Recognition of a Streptomyces oxidase family protein by a helical minibinder

The target is a pyridoxamine 5'-phosphate oxidase family protein from Streptomyces, possibly a single domain of it.

Target sequence: MSTEELRAIELLNRVSHGHVATSMRAMPLMAPARHVVTGGSVLLRMHAGTGYHRACGGGVVAYGADNFGSGEENLWSVQFTGTAELVDPTALEIELFDSSPNSVDGEAFVPVFMRLEPQFVIVHMIEYARERQSQHAA

Starting binder, 70 residues: SLTPLELRLAGLKIELEATAWKLEQVEKKIAETPEGSPRNESAKRRAAAFKEYAEILRKEIAEVEEEIRQ

Here is the predicted structure of the unmutated complex.
């Protein structure tokens, strides 16, 4: 684990959701997922009804998360690239997630879980000048 | 630069801090929700899980710290 990986994990722990980027028959796909960090790996919960987990399993994926919708001035994004495997989480791991959604796209939620072992990370920090904090807001 | 073991220790401490913060947020939900309501009961289960995970992390941290001293 590198220093950059530690920073990425720290940021990832601050948010709950992101997107899995993968390829299905050469088409890029972005799938929403809920994440938790356990033991230095990323555990993902997705809706099985989309079928995107089948494109991810055993392959290289990217998982991205950010704070862009938080209203915070200092923005960041992280991306983890690595292999994803379908897993059966422990009872403890299941409880680390928030409650499950009732439905996704009009279908009852059916969880599927994947574990992503990071091989490569990218961290972007997007910082705005603080001089405007001393001015009156419009 | 940090050794691999020192990097693992730093990662465990980050997870523990995040888990402690999440536990604090869930404990606020317990205090803010009606006793026995669905949200109150869910928050209690999550709090118990965060407490258990924090203990696992503390044990792992202690093991790694001992390994570093050797």
């Amino acid at each position: 684990m590198s220093t950059e990986e530690l920073r990425a994990i720290e940021l990832l722990n601050r948010v709950s959701h992101g997107h899995v980027a993968t390829s299905m028959r050469a088409m890029p796909l972005m799938a929403p997922a809920r994440h938790v960090v356990t033991g230095g790996s990323v555990l993902l919960r997705m809706h099985a009804g989309t079928g995107y987990h089948r494109a991810c399993g055993g392959g290289v994926v990217a998982y991205g998360a950010d704070n862009f919708g938080s209203g915070e001035e200092n923005l960041w994004s992280v991306q983890f690239t690595g292999t994803a495997e379908l897993v059966d989480p422990t009872a403890l791991e299941i409880e680390l997630f928030d409650s499950s959604p009732n439905s996704v796209d009009g279908e009852a939620f059916v969880p599927v879980f994947m574990r992503l072992e990071p091989q490569f990370v990218i961290v972007h920090m997007i910082e705005y000048a603080r001089e405007r904090q001393s001015q009156h807001a419009a | 630069s940090l050794t691999p073991l020192e990097l693992r220790l730093a990662g465990l401490k980050i997870e523990l801090e995040a888990t402690a913060w999440k536990l604090e947020q869930v404990e606020k939900k317990i205090a803010e929700t009606p006793e026995g309501s669905p949200r109150n009961e869910s928050a209690k289960r999550r709090a118990a899980a965060f407490k258990e995970y924090a203990e696992i992390l503390r044990k792992e941290i202690a093991e790694v710290e001992e390994e570093i001293r050797q």

The target's site comprises a helix bearing Leu6, Glu10 and Asn13, a strand and loop running from Val37 to Gly40, and a helix bearing Leu92, Glu95 and Leu96, followed by Asp98 in a loop. All structures and binding outcomes here are computed rather than measured. Each mutant is built from, and compared with, the best design so far, called the incumbent.

The first mutant combines L7F, E15A, A49L and F50L. In the binder's first helix, Leu7 rests against target Ser2 and Leu6, while Glu15 meets Val37 and Thr38 and hydrogen-bonds to the backbone of Gly39 and Gly40. In its second helix, Ala49 contacts target Glu95 and Phe50 contacts Leu96. Following these changes, predicted binding is impaired. No reliable complex emerges, so the cause is open, although alanine cannot make glutamate's side-chain hydrogen bonds.

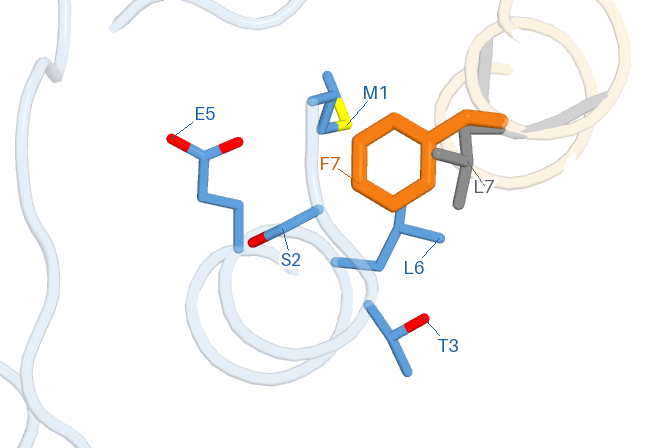
L7F overlaid on the earlier pose near target Ser2 and Leu6, with the old side chain gray, the new one orange and target residues blue. In every panel, a dashed line is a polar contact in that particular model; the discussion ignores those that don't recur across predictions.

R46Y and F50N replace an arginine salt-bridged to target Asp98 and the phenylalanine against Leu96. The prediction is a far better binder, and it becomes the incumbent. Tyr46 lies against both Leu96 and Asp98, Asn50 only grazes Leu96, and binder Leu7 loosens from target Leu6. A ring with a polar tip plausibly suits this boundary between nonpolar and charged surface, but the two changes share the credit.

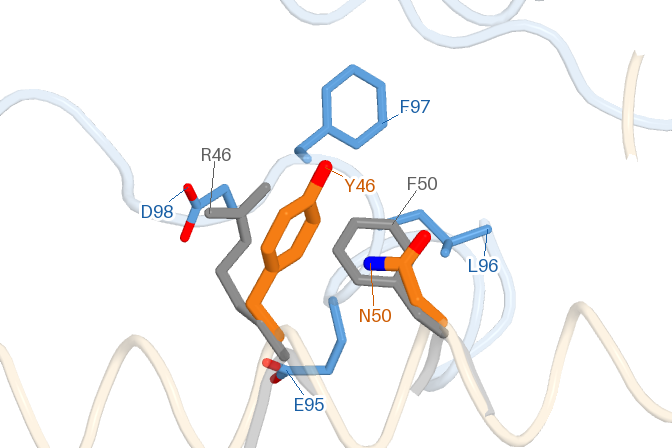
R46Y and F50N beside target Leu96 and Asp98.

K22S removes a first-helix lysine that hydrogen-bonds to target Asn13, and A49K replaces the alanine against Glu95. Relative to the incumbent, the pair is predicted to disfavor complex formation strongly. The binder cannot be placed with confidence. Lysine might seem a natural partner for Glu95, but a spot that fits a methyl group may have no room for it.

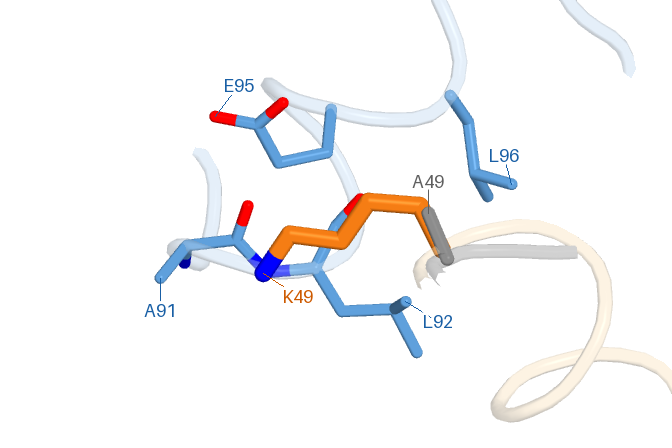
A49K overlaid on the earlier pose near target Leu92, Glu95 and Leu96.

A49I and E52L put branched hydrocarbon side chains where the second helix meets target Glu95 and Leu92, respectively. The modelled complex shows greatly impaired binding. Ile49 still contacts Glu95, but Leu52 hardly reaches Leu92, and binder Tyr53 loses both its contact with Thr38 and its hydrogen bond to the Gly39 backbone. Added bulk may shift the helix enough to unseat this tyrosine.

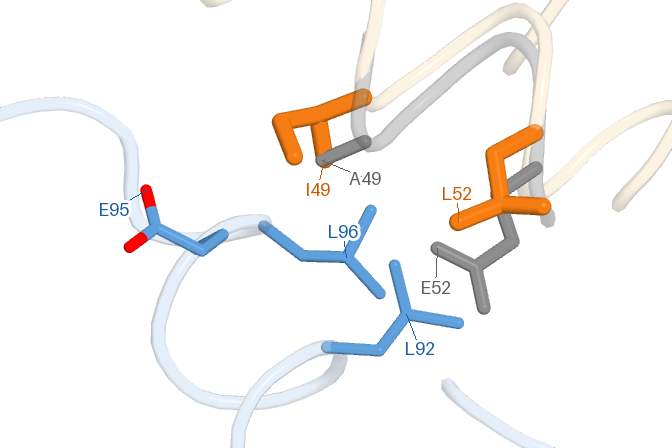
A49I and E52L opposite target Leu92, Glu95 and Leu96.

L7Y enlarges a leucine that skims the target's amino terminus, and Y46K replaces the tyrosine spanning Leu96 and Asp98. This mutant is expected to be a far worse binder. Tyr7 settles against Met1 and Leu6, while Lys46 forms a salt bridge with Asp98 but leaves Leu96. An exposed ion pair, competing with water, may be poor compensation for uncovering the leucine.

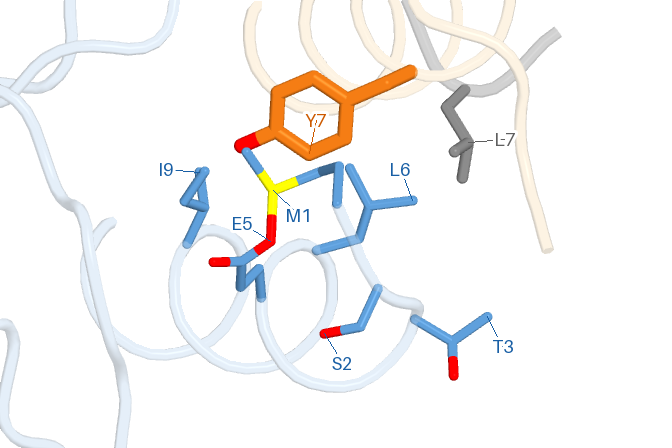
L7Y near target Met1, Ser2 and Leu6.

The next mutant carries I14L, E15D, Y46N and A49L. Binder Ile14 lies against target Leu6 and Glu10, Glu15 against the Val37 to Gly40 segment, Tyr46 against Leu96 and Asp98, and Ala49 against Glu95. Together the changes are predicted to weigh heavily against complex formation. With both helices altered and no dependable model of the complex, no single change can be blamed.

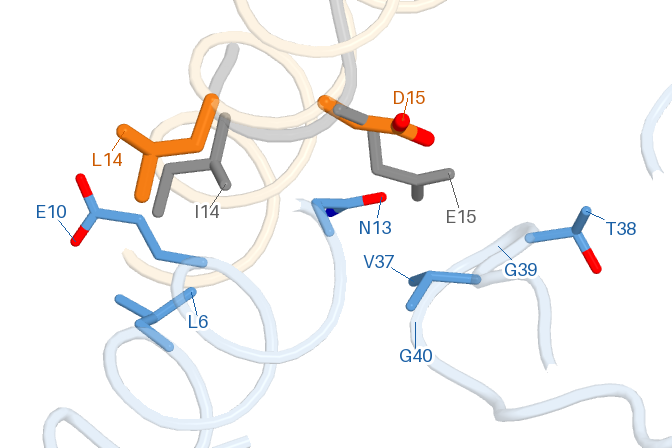
E15D and I14L overlaid on the earlier pose near target Leu6, Glu10, Asn13 and Gly39.

E17D, T19A, V26A and E32N alter first-helix residues that make no lasting contact with the target. Following these changes, computed binding improves, and the mutant becomes the incumbent. The new residues also stay clear of the target, so contacts do not explain the gain. An effect on the binder's own shape is possible.

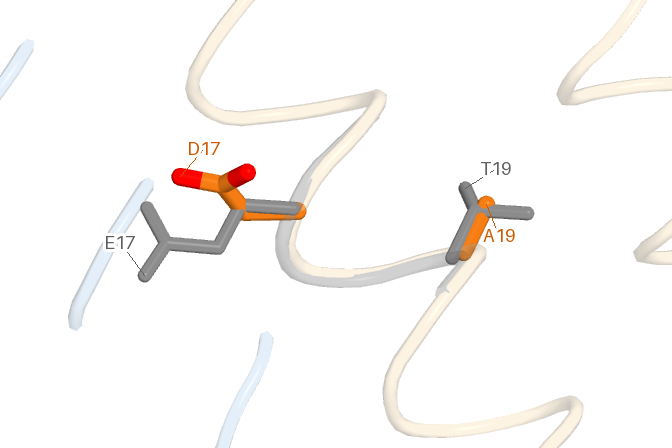
E17D and T19A, with no target residue close enough to be drawn.

I14T and E52K replace the isoleucine against target Leu6 and Glu10 and the glutamate against Leu92. The result is predicted to be a worse binder. Thr14 keeps Glu10 but loses Leu6, as might be expected of a smaller, more polar side chain. Lys52 still contacts Leu92, but the salt bridge from binder Arg45 to target Glu95 disappears. Either loss could matter.

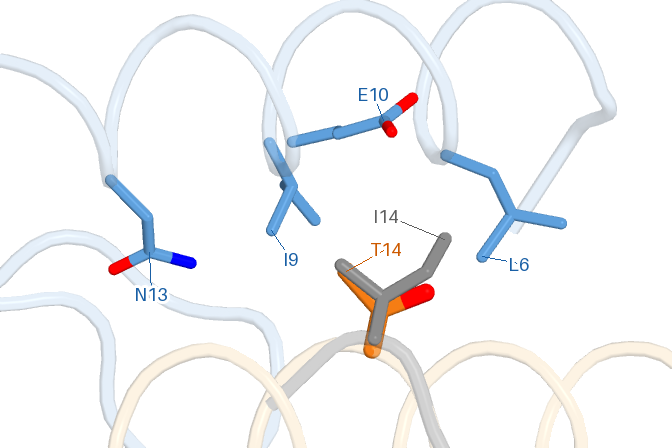
I14T beside target Leu6 and Glu10.

E15D shortens the glutamate that now contacts target Thr38 and bonds to the Gly39 backbone, while N50I replaces the asparagine grazing Leu96. Relative to the incumbent, the pair seems to disfavor the modelled complex. Ile50 gains a firmer contact with Leu96, but Asp15 hydrogen-bonds to Asn13 instead of Gly39, and binder Tyr53 also loses its bond to Gly39. Releasing this loop from both helices may outweigh the added packing.

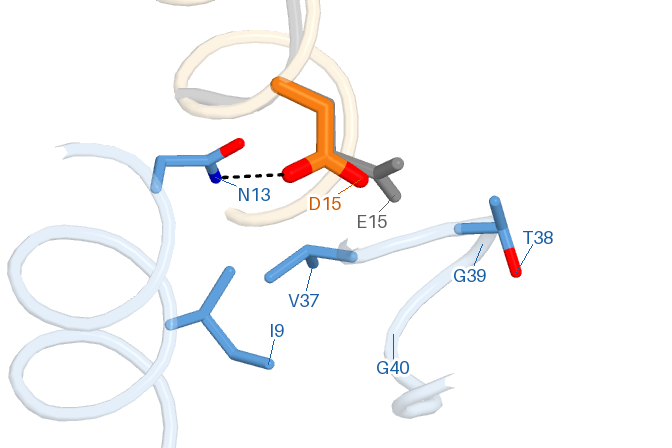
E15D among target Asn13, Thr38 and Gly39.

E15N puts a neutral amide in place of the same glutamate at Thr38 and Gly39, and E27Q alters a first-helix residue with no steady target partner. Predicted binding is essentially unchanged, and the incumbent stays. Asn15 also turns to target Asn13. Binder Tyr53 loses Thr38 but keeps its Gly39 bond, and Leu7 regains target Leu6. The glutamate's own bond to the loop thus appears dispensable in this setting.

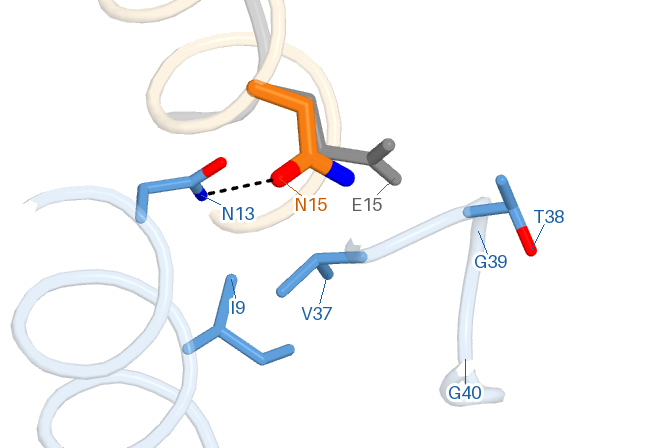
E15N among target Asn13, Thr38 and Gly39.

E15H brings a ring to the glutamate's place beside target Thr38 and Gly39, and K22N shortens a lysine that now only brushes Asn13. The calculation marks this as a far worse binder. It yields no trustworthy arrangement of the chains. Because the lysine contributes little contact, a poor fit of histidine against the loop is the likelier cause.

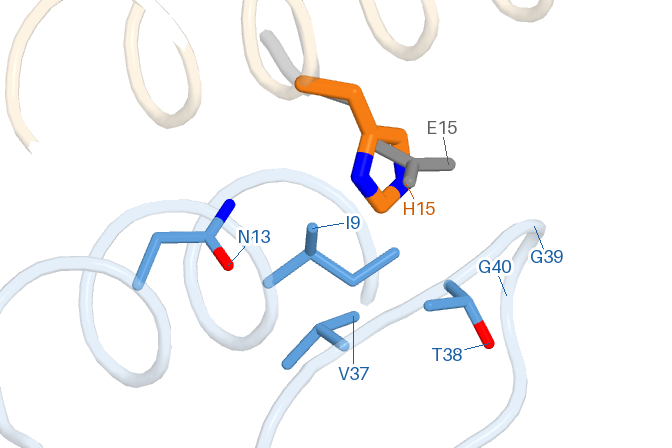
E15H near target Asn13, Thr38 and Gly39.

E15D returns with Y46R, altering the binder's contacts with target Thr38 and Gly39 and with Leu96 and Asp98. The combination is predicted to disfavor complex formation strongly. Asp15 makes only glancing contacts, and binder Tyr53 again loses its Gly39 bond. Arg46 recovers the original salt bridge to Asp98 but leaves Leu96. The setback exceeds that of E15D with N50I, which suggests that tyrosine serves better than arginine here.

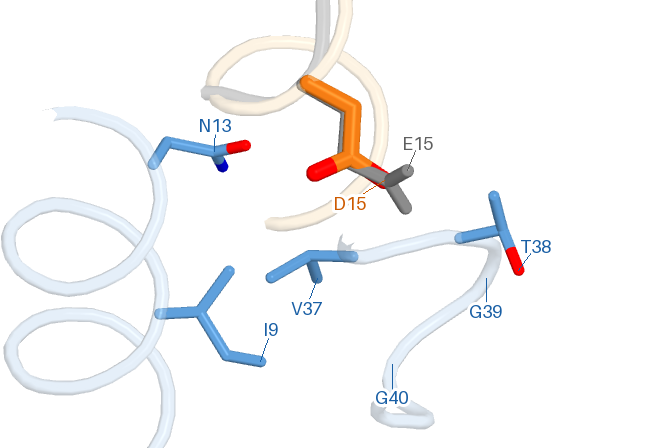
E15D near target Ile9, Asn13 and the Val37 to Gly40 segment.

Y46W enlarges the ring over target Leu96 and Asp98, and A49E replaces the alanine against Glu95. Following these changes, binding is expected to be severely impaired. No convincing complex is found. Glu49 would set like charges side by side, and tryptophan may be too large, but the effects cannot be separated.

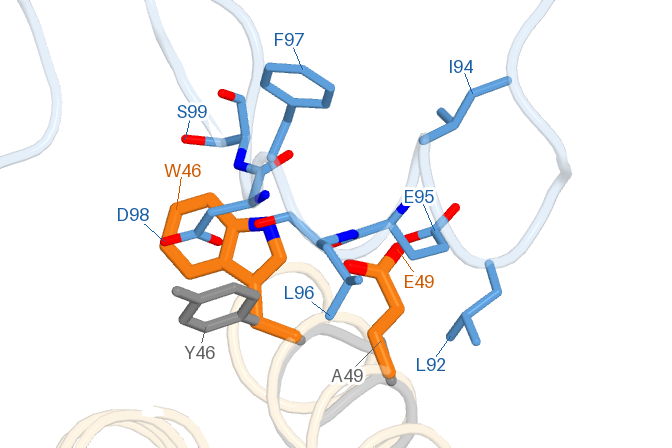
Y46W and A49E overlaid on the earlier pose near target Glu95, Leu96 and Asp98.

A10D and K29R alter a first-helix alanine resting on target Leu6 and a lysine just within reach of Asp98. By prediction, the pair is probably neutral, and it is not carried forward. Asp10 retains only a faint contact with Leu6, while Arg29 forms a salt bridge with Asp98. A loss and a gain may cancel, or neither may matter much.

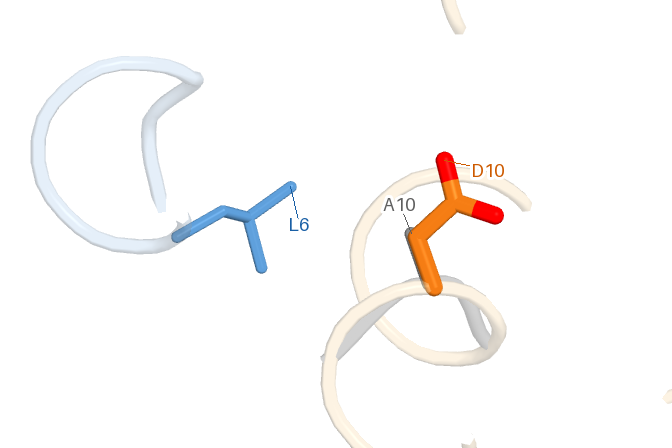
A10D beside target Leu6.

I14F and Y46H place new rings where isoleucine meets target Leu6 and Glu10 and tyrosine meets Leu96 and Asp98. Relative to the incumbent, they greatly disfavor the computed complex. Yet both new residues keep these partners, and binder Lys29 gains a salt bridge to Asp98. The contacts do not account for the decline, so touching the same residues appears not to guarantee an equivalent fit.

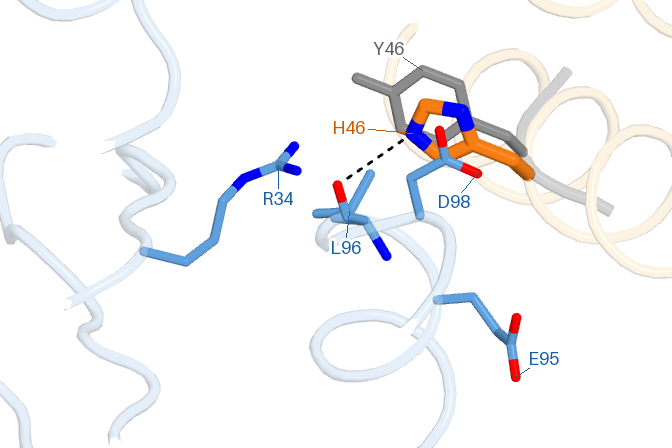
Y46H beside target Leu96 and Asp98.

A18N and K22Q replace the alanine against target Asn13 and the lysine that brushes it. The complex shows about the same predicted binding, and the incumbent is retained. Asn18 keeps the contact, and Gln22 remains marginal. This polar part of the site seems to accept amides without rewarding them.

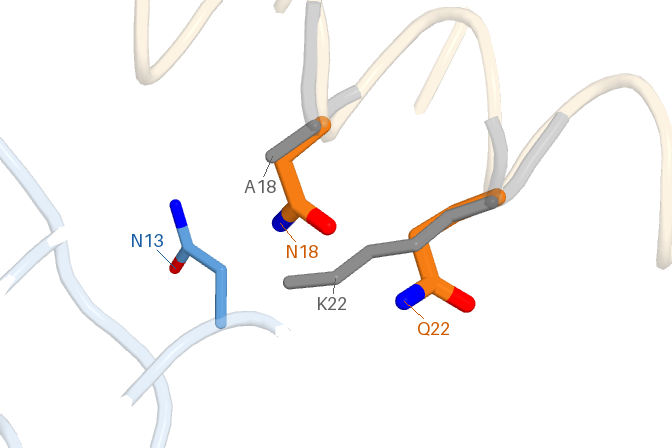
A18N and K22Q near target Asn13.

E15L and A49F substitute hydrophobic residues for the glutamate at target Thr38 and Gly39 and the alanine at Glu95. The prediction is a far worse binder, with no well-defined position on the target. Leucine offers the loop backbone no hydrogen-bonding partner, and phenylalanine may crowd the target helix.

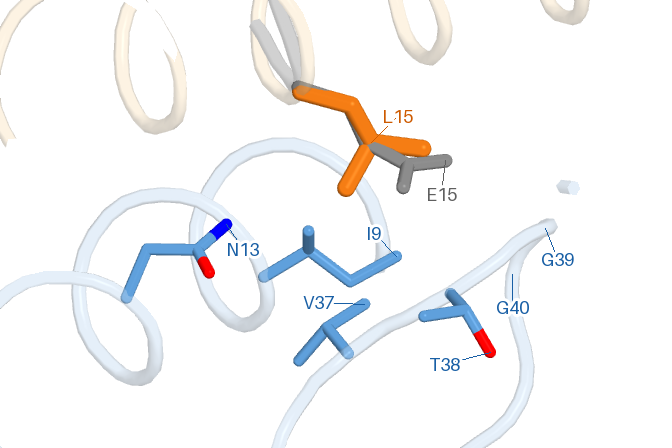
E15L overlaid on the earlier pose near target Thr38, Gly39 and Gly40.

S42K, R45T, Y46E and A49R all fall in the second helix. Binder Ser42 skims target Asp98 and Ser99, Arg45 forms a salt bridge with Glu95, Tyr46 spans Leu96 and Asp98, and Ala49 abuts Glu95. The set is predicted to disfavor complex formation strongly, and the model finds no secure placement. Losing the salt bridge, bringing an acid near Asp98 and enlarging position 49 could each contribute.

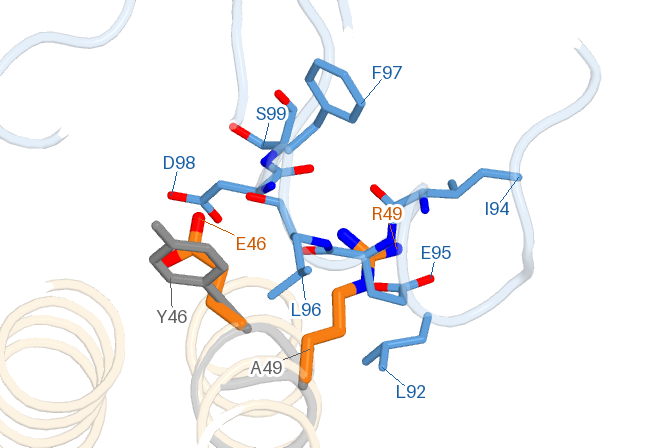
Y46E and A49R overlaid on the earlier pose near target Glu95, Leu96 and Asp98.

The best design overall carries R46Y and F50N together with E17D, T19A, V26A and E32N. It is predicted to bind far better than the starting design, through a confidently modelled interface.

Final binder: SLTPLELRLAGLKIELDAAAWKLEQAEKKIANTPEGSPRNESAKRYAAANKEYAEILRKEIAEVEEEIRQ

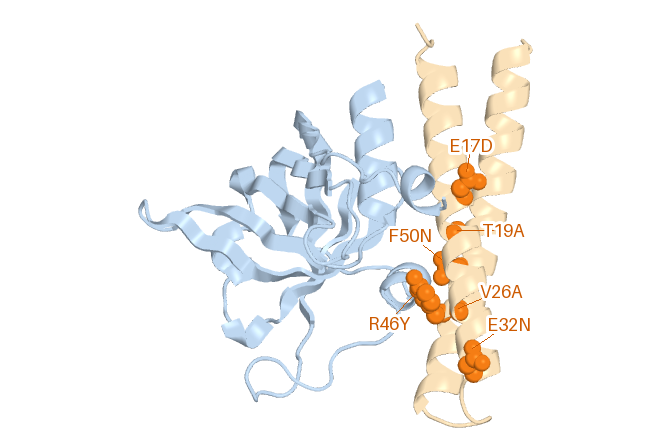
The whole final complex, with the target pale blue, the binder pale orange and side chains that differ from the start as orange spheres.

Because every mutant combines changes, the preferences of single positions remain inferences. On the binder's second helix, the predictions favor tyrosine at 46, covering target Leu96 and Asp98, accompanied by asparagine at 50. Trading that ring for a salt bridge is disfavored, and mutants with other rings also fare poorly. Position 49 is best left as alanine, since every mutant with a larger residue there, charged or hydrophobic, is predicted to bind worse. The favored design also keeps Arg45 paired with target Glu95, Glu52 against Leu92, and Tyr53 against Thr38, Leu92 and Leu96. Each loss of the Tyr53 hydrogen bond to the target's Gly39 backbone accompanies weaker predicted binding.

On the first helix, the predictions favor isoleucine at 14 against target Leu6 and Glu10, and glutamate at 15 beside Thr38 and Gly39. Asparagine is tolerated at 15, whereas alanine, aspartate, histidine and leucine appear only in poorer mutants. Alanines at 10 and 18 complete the contact with target Leu6 and Asn13, and both seem to accept small polar replacements. Overall, the models favor covering the target's exposed leucines and holding its glycine loop, while added bulk or extra salt bridges bring no evident advantage.